A phenylalanine on the helical surface of a HEAT repeat domain-containing protein from Cyanophyceae marked the site addressed here by a 120-residue nanobody. All structures and binding outcomes came from computational prediction, and none was measured experimentally.

Target sequence (possibly one domain of the protein): MSLGNLGDVRAKELLLQALESEETVMQQAAIAAIGEIRAVDAIDEILRFANSEDWLVRQRLAQALGNFNTEKSISALKFLAKDAQPQVREAALFSLNLIEQDN

Starting nanobody: QVQLQESGGGLVQPGGSLRLSCAASGSISSFDSLGWYRQDPGKGRELVALIVDEDTAFYAGSVKGRFTISRDNAKNTVYLEMSSLKPEDTAVYYCNAALPITRISGIDFWGQGTQVTVSS

Predicted complex (target, then binder):
Amino acid sequence: MSLGNLGDVRAKELLLQALESEETVMQQAAIAAIGEIRAVDAIDEILRFANSEDWLVRQRLAQALGNFNTEKSISALKFLAKDAQPQVREAALFSLNLIEQDN
Amino acid sequence: QVQLQESGGGLVQPGGSLRLSCAASGSISSFDSLGWYRQDPGKGRELVALIVDEDTAFYAGSVKGRFTISRDNAKNTVYLEMSSLKPEDTAVYYCNAALPITRISGIDFWGQGTQVTVSS
């Protein structure tokens, strides 16, 4: 589902603003919300967090990407499945399995 | 079984460039991912660059914008173009090829490594 009306556009804009926060807790919340509302238009905006220094941010990204079934989300999950932090790898593999079950 | 052999390492000054090659003894087109890792003495192996699927590339933050991974399926070769090299890029670089991931890890193939030293 994509954001298609004025209310959805404003919600997406607020979430994108939250991604620009210096606080990683705000980044985590925005990434999670983008996944929950399945804002496919925002995938490119969250992918840069695959390189976040905070592994909790990378874990949240891996979880959020499981809500999408696109080439970009799947490719990013394959990358996160190679993460140094086991919690990020586990989240990425779980998300890849969810996507595989929907196909 | 596929064997991987790296080449192109060496000594280079800061700011310099190198091209690493990884020649495979068989087809690379069937692998789920192809990548380059590096390792400093006493540390774990760090992912540097990864190609997933056919041509989608990902990079470690420390090398993004300076390194480019590529592949040539006709030559069964993976490349790492390194530019703007820094002393902290000094490491042994390993080529990796992985079959499809269905769990935490699939079957991986590793090269023997090639040394890159960045020193003034």

Numbering ran sequentially along each chain, without an antibody scheme. That phenylalanine, target F79, initially lay against binder L47 (framework), L50 and F58 (both CDR2), while binder D32 and D53 paired with target K78. Each mutant was made from the best nanobody so far, the incumbent, and compared with it.

A98F enlarged a CDR3 alanine that grazed target K82. Predicted binding was weaker. The mutant could not be placed reliably, possibly because the ring was too bulky.

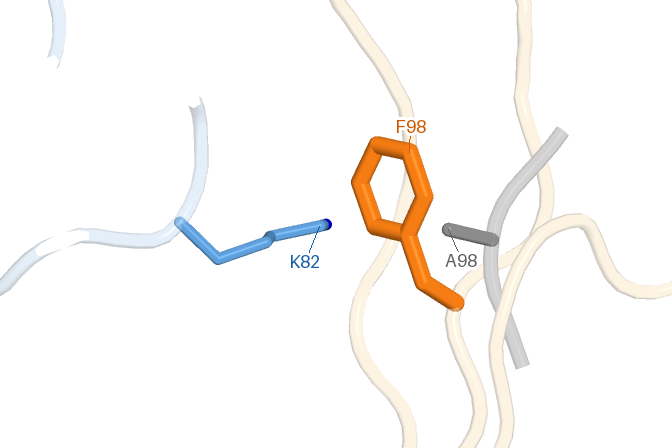
A98F beside target K82, with the old side chain gray, the new one orange and target residues blue. Dashes in these pictures mark polar contacts in a single prediction; the text counts only contacts that most of the models share.

F58E and A98V replaced the CDR2 ring lying on target S75, A76 and F79 and the alanine near target K82. The pair was predicted to be severely deleterious. No dependable complex emerged; a charge probably suited the largely nonpolar patch poorly, although the two effects were not separated.

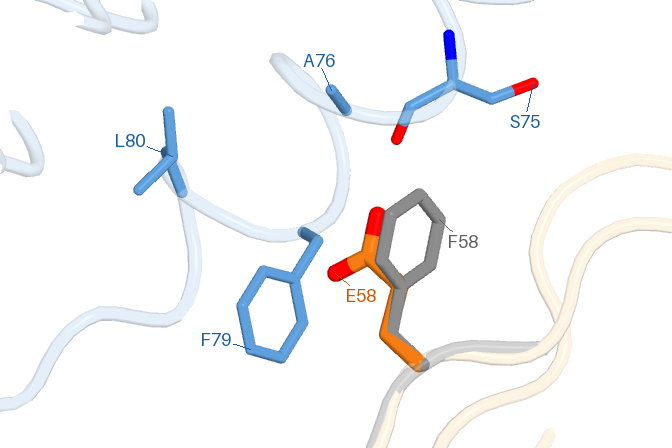
F58E overlaid on the incumbent's pose, with target S75, A76, F79 and L80.

L50W and V52L enlarged CDR2 residues that touched target F79 and target S75 and K78, respectively. This mutant was a poorer predicted binder. Its position was uncertain, and either larger side chain may have crowded the helix.

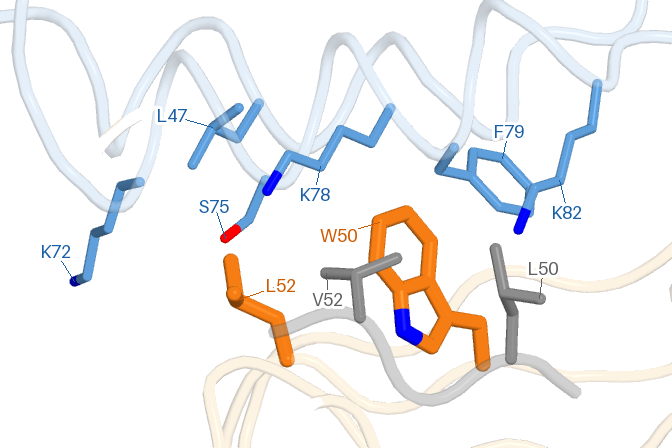
L50W and V52L with target L47, K72, S75, K78, F79 and K82.

F58A cut the ring on target S75, A76 and F79 back to a methyl group. It was expected to reduce affinity sharply. No credible binding mode remained, suggesting that nonpolar character was insufficient without the ring's broad surface.

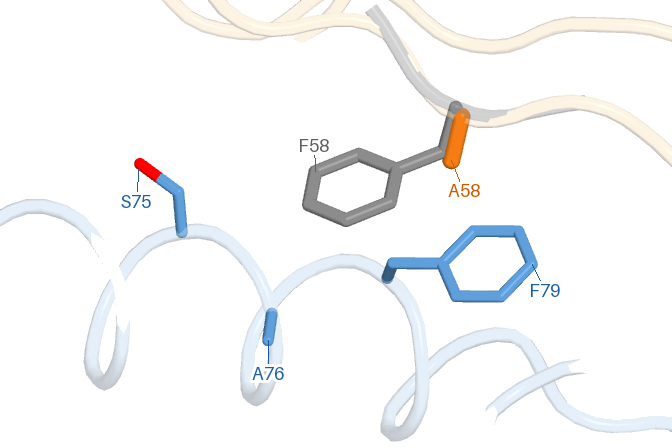
F58A overlaid on the incumbent's pose, with target S75, A76 and F79.

F58S put a small polar residue against the same patch. Predicted binding was again much weaker. The complex was ill-defined, and a hydroxyl apparently could not substitute for aromatic packing.

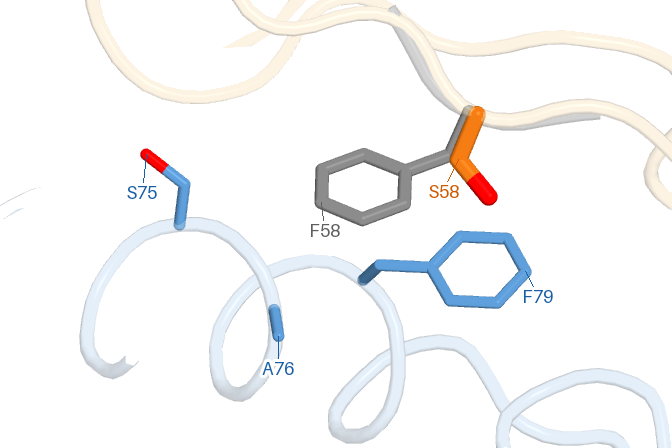
F58S overlaid on the incumbent's pose, with target S75, A76 and F79.

D32I exchanged a CDR1 aspartate, packed and salt-bridged against target K78, for a hydrophobic residue. The mutation was predicted to be highly damaging. The nanobody had no settled orientation, plausibly because isoleucine could not complement the lysine's charge.

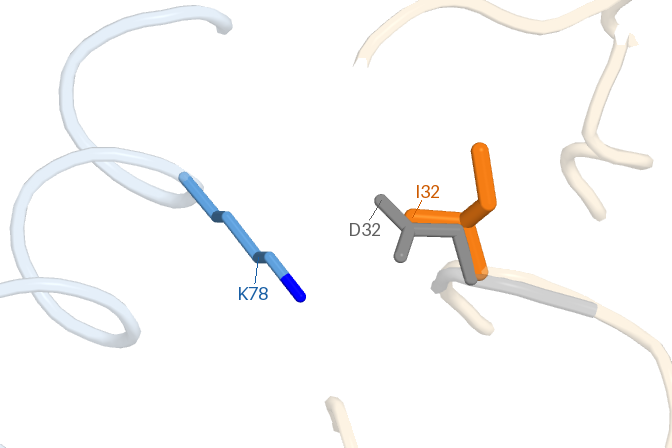
D32I overlaid on the incumbent's pose, with target K78.

V52T swapped a methyl for a hydroxyl on the CDR2 valine touching target S75 and K78. It was predicted to be beneficial and entered the incumbent. Threonine kept that packing and hydrogen-bonded to target S75, taking over from binder D53. Binder E54 also gained contacts with target E71, S75 and K78. The likely advantage was a polar partner for the serine within a valine-like shape.

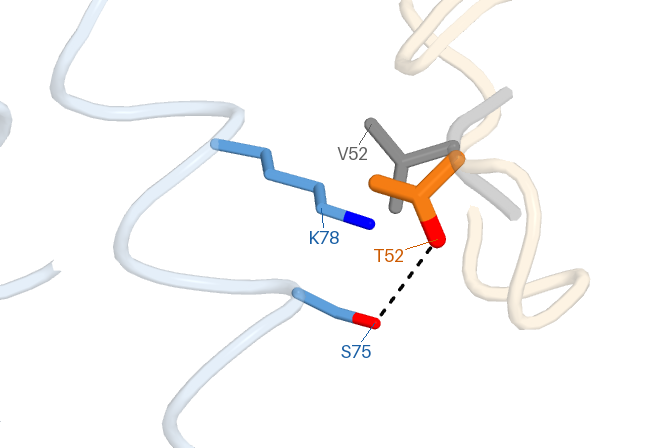
V52T with target S75 and K78.

R103F replaced a CDR3 arginine that had no persistent contact with the target. It was expected to reduce affinity. The phenylalanine found no lasting partner either, so contacts did not explain the result.

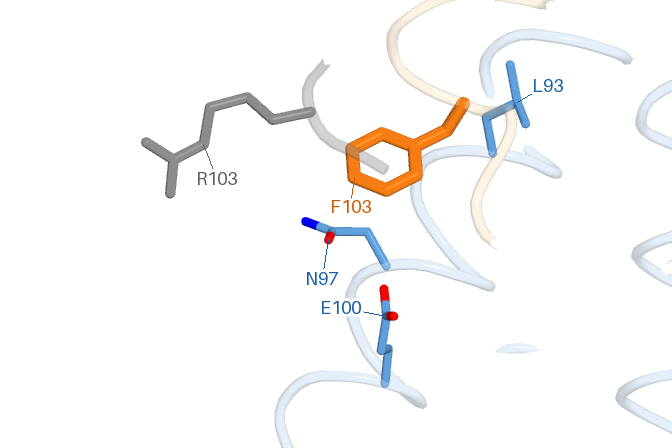
R103F with target L93, N97 and E100, the incumbent overlaid on the mutant's pose.

E54G and Y59R both altered CDR2. The glutamate had packed on target E71, hydrogen-bonded to S75 and paired with K78, while the tyrosine's backbone bonded to target N51. Together they were predicted to be deleterious. Glycine only brushed target E71, arginine retained the backbone bond, and binder T56 gained a hydrogen bond to target E71. Lost side-chain contact at 54 was a plausible cause, though it was not isolated.

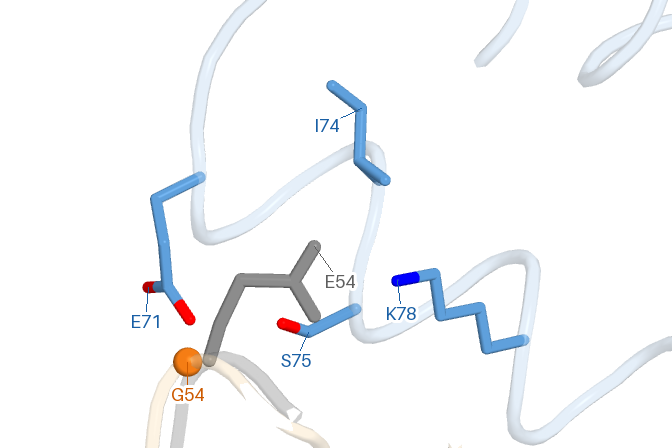
E54G with target E71, I74, S75 and K78.

D53Y and F58D removed a CDR2 salt bridge to target K78 and the ring on target S75, A76 and F79. The mutant was a far poorer predicted binder. It could not be positioned with confidence, consistent with earlier substitutions at 58, although the lost charge pair may also have contributed.

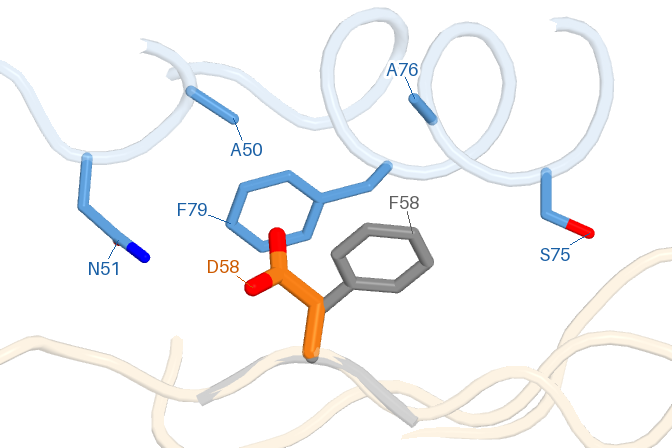
F58D overlaid on the incumbent's pose, with target A50, N51, S75, A76 and F79.

D108N neutralized a CDR3 aspartate that formed a salt bridge with target K82 in the incumbent. Predicted binding was far weaker. No reliable arrangement was found, and because asparagine nearly matches aspartate in shape, the charge itself probably mattered.

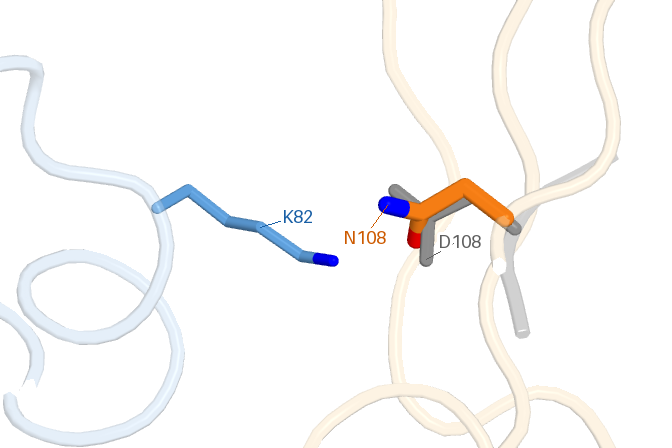
D108N overlaid on the incumbent's pose, with target K82.

E54Y and I101L changed the glutamate contacting target E71, S75 and K78 and a CDR3 isoleucine that by then rested on target L93. The combination was expected to enhance affinity, and both mutations were carried forward. Tyrosine gave up the polar bonds but packed on target E71 and I74, while leucine stayed on target L93. Broader packing or removal of an acid beside target E71 may have helped, but neither mutation could be credited alone.

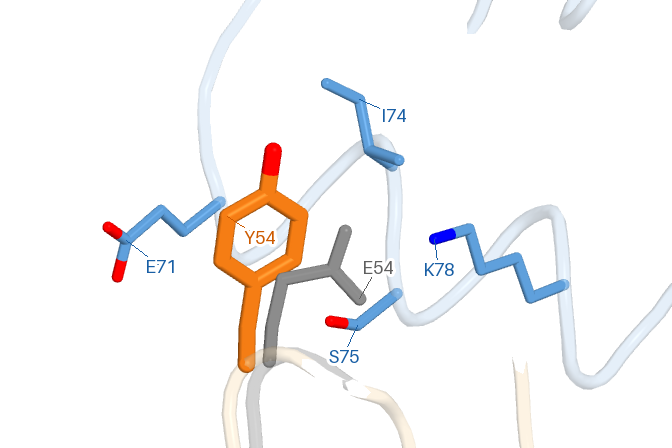
E54Y with target E71, I74, S75 and K78.

A98F was tested in this new background, where the alanine still only grazed target K82. It was again predicted to be deleterious. The ring packed on target K82 and L93, and binder D53, N96 and R103 gained contacts with target K78, K82 and F94, respectively. However, binder L101 left target L93 and binder Y59 lost its bond to target N51, suggesting that the added bulk displaced more useful interactions.

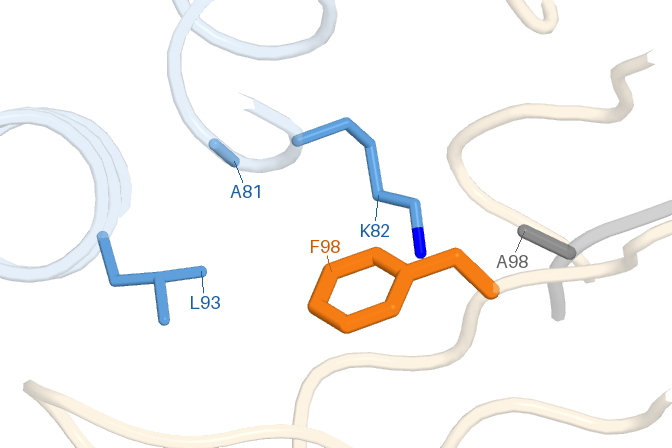
A98F with target A81, K82 and L93.

D53S and T56S shortened or trimmed two CDR2 residues, the aspartate paired with target K78 and the threonine lying on target S75. They were predicted to be very damaging. The binding geometry became uncertain, perhaps through the missing salt bridge, the reduced packing or both.

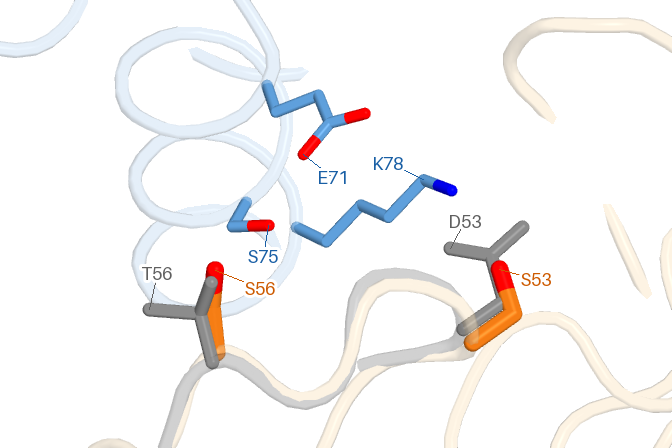
T56S and D53S overlaid on the incumbent's pose, with target E71, S75 and K78.

T56V replaced the hydroxyl of that threonine on target S75 with a methyl. Predicted binding was stronger, and the mutant became the incumbent. Valine packed on the same serine, so no new contact accounted for the gain. A nonpolar group may simply have been easier to bury there.

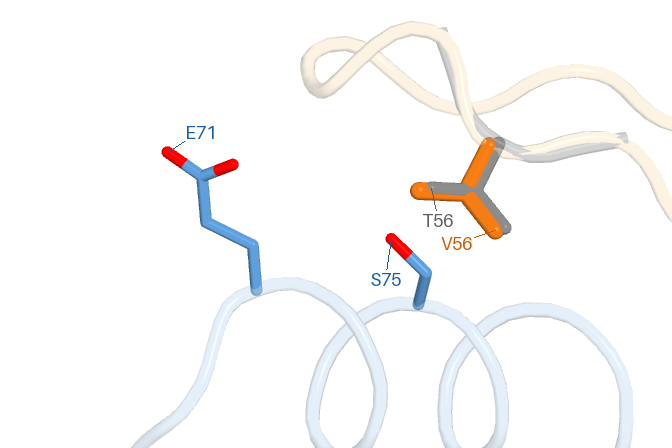
T56V with target E71 and S75.

S33F introduced a ring at a CDR1 serine that lightly touched target K82. A large reduction in affinity was expected. The modelled complex was unreliable, possibly because there was little room beside the target's lysines.

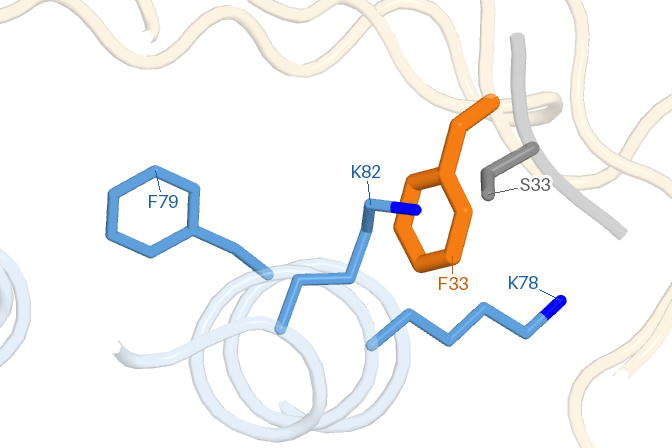
S33F with target K78, F79 and K82.

D53Y, now on its own, replaced the aspartate salt-bridged to target K78. It was predicted to be strongly deleterious. No convincing placement resulted. Together with the serine-containing mutant, this pointed to a need for negative charge rather than to size alone.

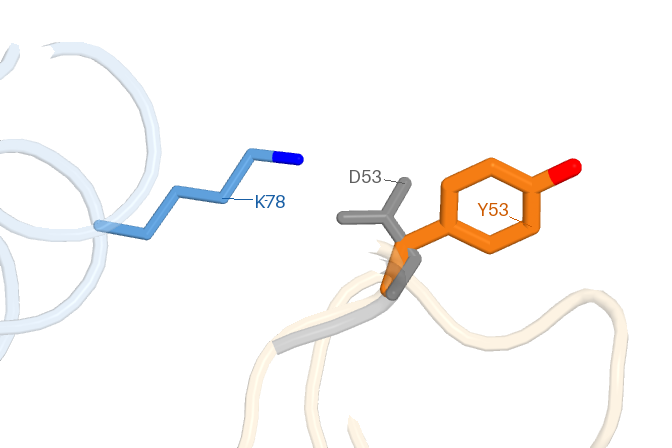
D53Y overlaid on the incumbent's pose, with target K78.

L50A and D108W shrank the CDR2 leucine on target F79 and replaced the CDR3 aspartate paired with target K82. The result was a much poorer predicted binder. Its orientation was unresolved; losing the charge at 108 could have sufficed, as D108N suggested, leaving the cost of L50A unknown.

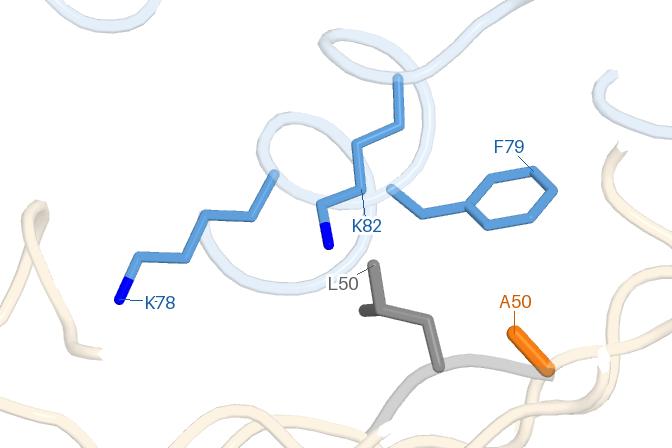
L50A with target K78, F79 and K82.

The best design overall carried V52T, E54Y, T56V and I101L. Its predicted binding was far stronger than that of the starting nanobody, and its interface was modelled with confidence.

Final nanobody: QVQLQESGGGLVQPGGSLRLSCAASGSISSFDSLGWYRQDPGKGRELVALITDYDVAFYAGSVKGRFTISRDNAKNTVYLEMSSLKPEDTAVYYCNAALPLTRISGIDFWGQGTQVTVSS

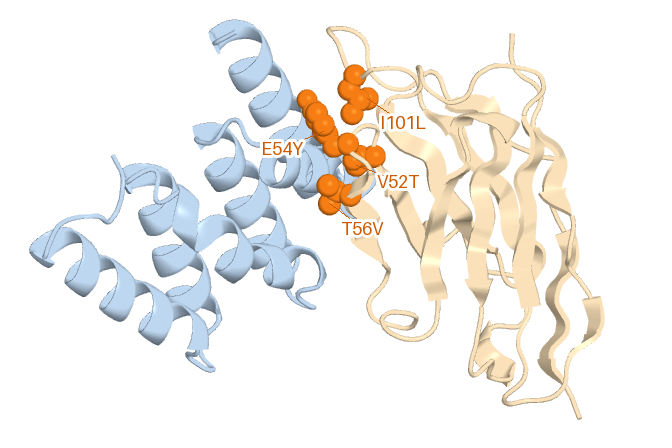
The final complex, with the target pale blue, the binder pale orange and side chains differing from the start as orange spheres.

The predictions favored a binder that covered target F79 with nonpolar side chains and met the neighboring lysines with acids. The clearest preferences were for phenylalanine at binder position 58, aspartates at 32 and 53 facing target K78, and aspartate at 108 facing target K82. Binder L47 and L50 completed the packing on target F79, although neither was varied alone, and the backbone of binder Y59 bonded to target N51.

Around target S75, the predictions favored small branched residues: a hydrogen-bonding threonine at binder position 52 and a nonpolar valine at 56. Binder Y54 on target E71 and I74 and binder L101 on target L93 were supported only as a pair. They argued against removing any of the three aspartates, making position 58 small or charged, and placing phenylalanine at 33, 98 or 103.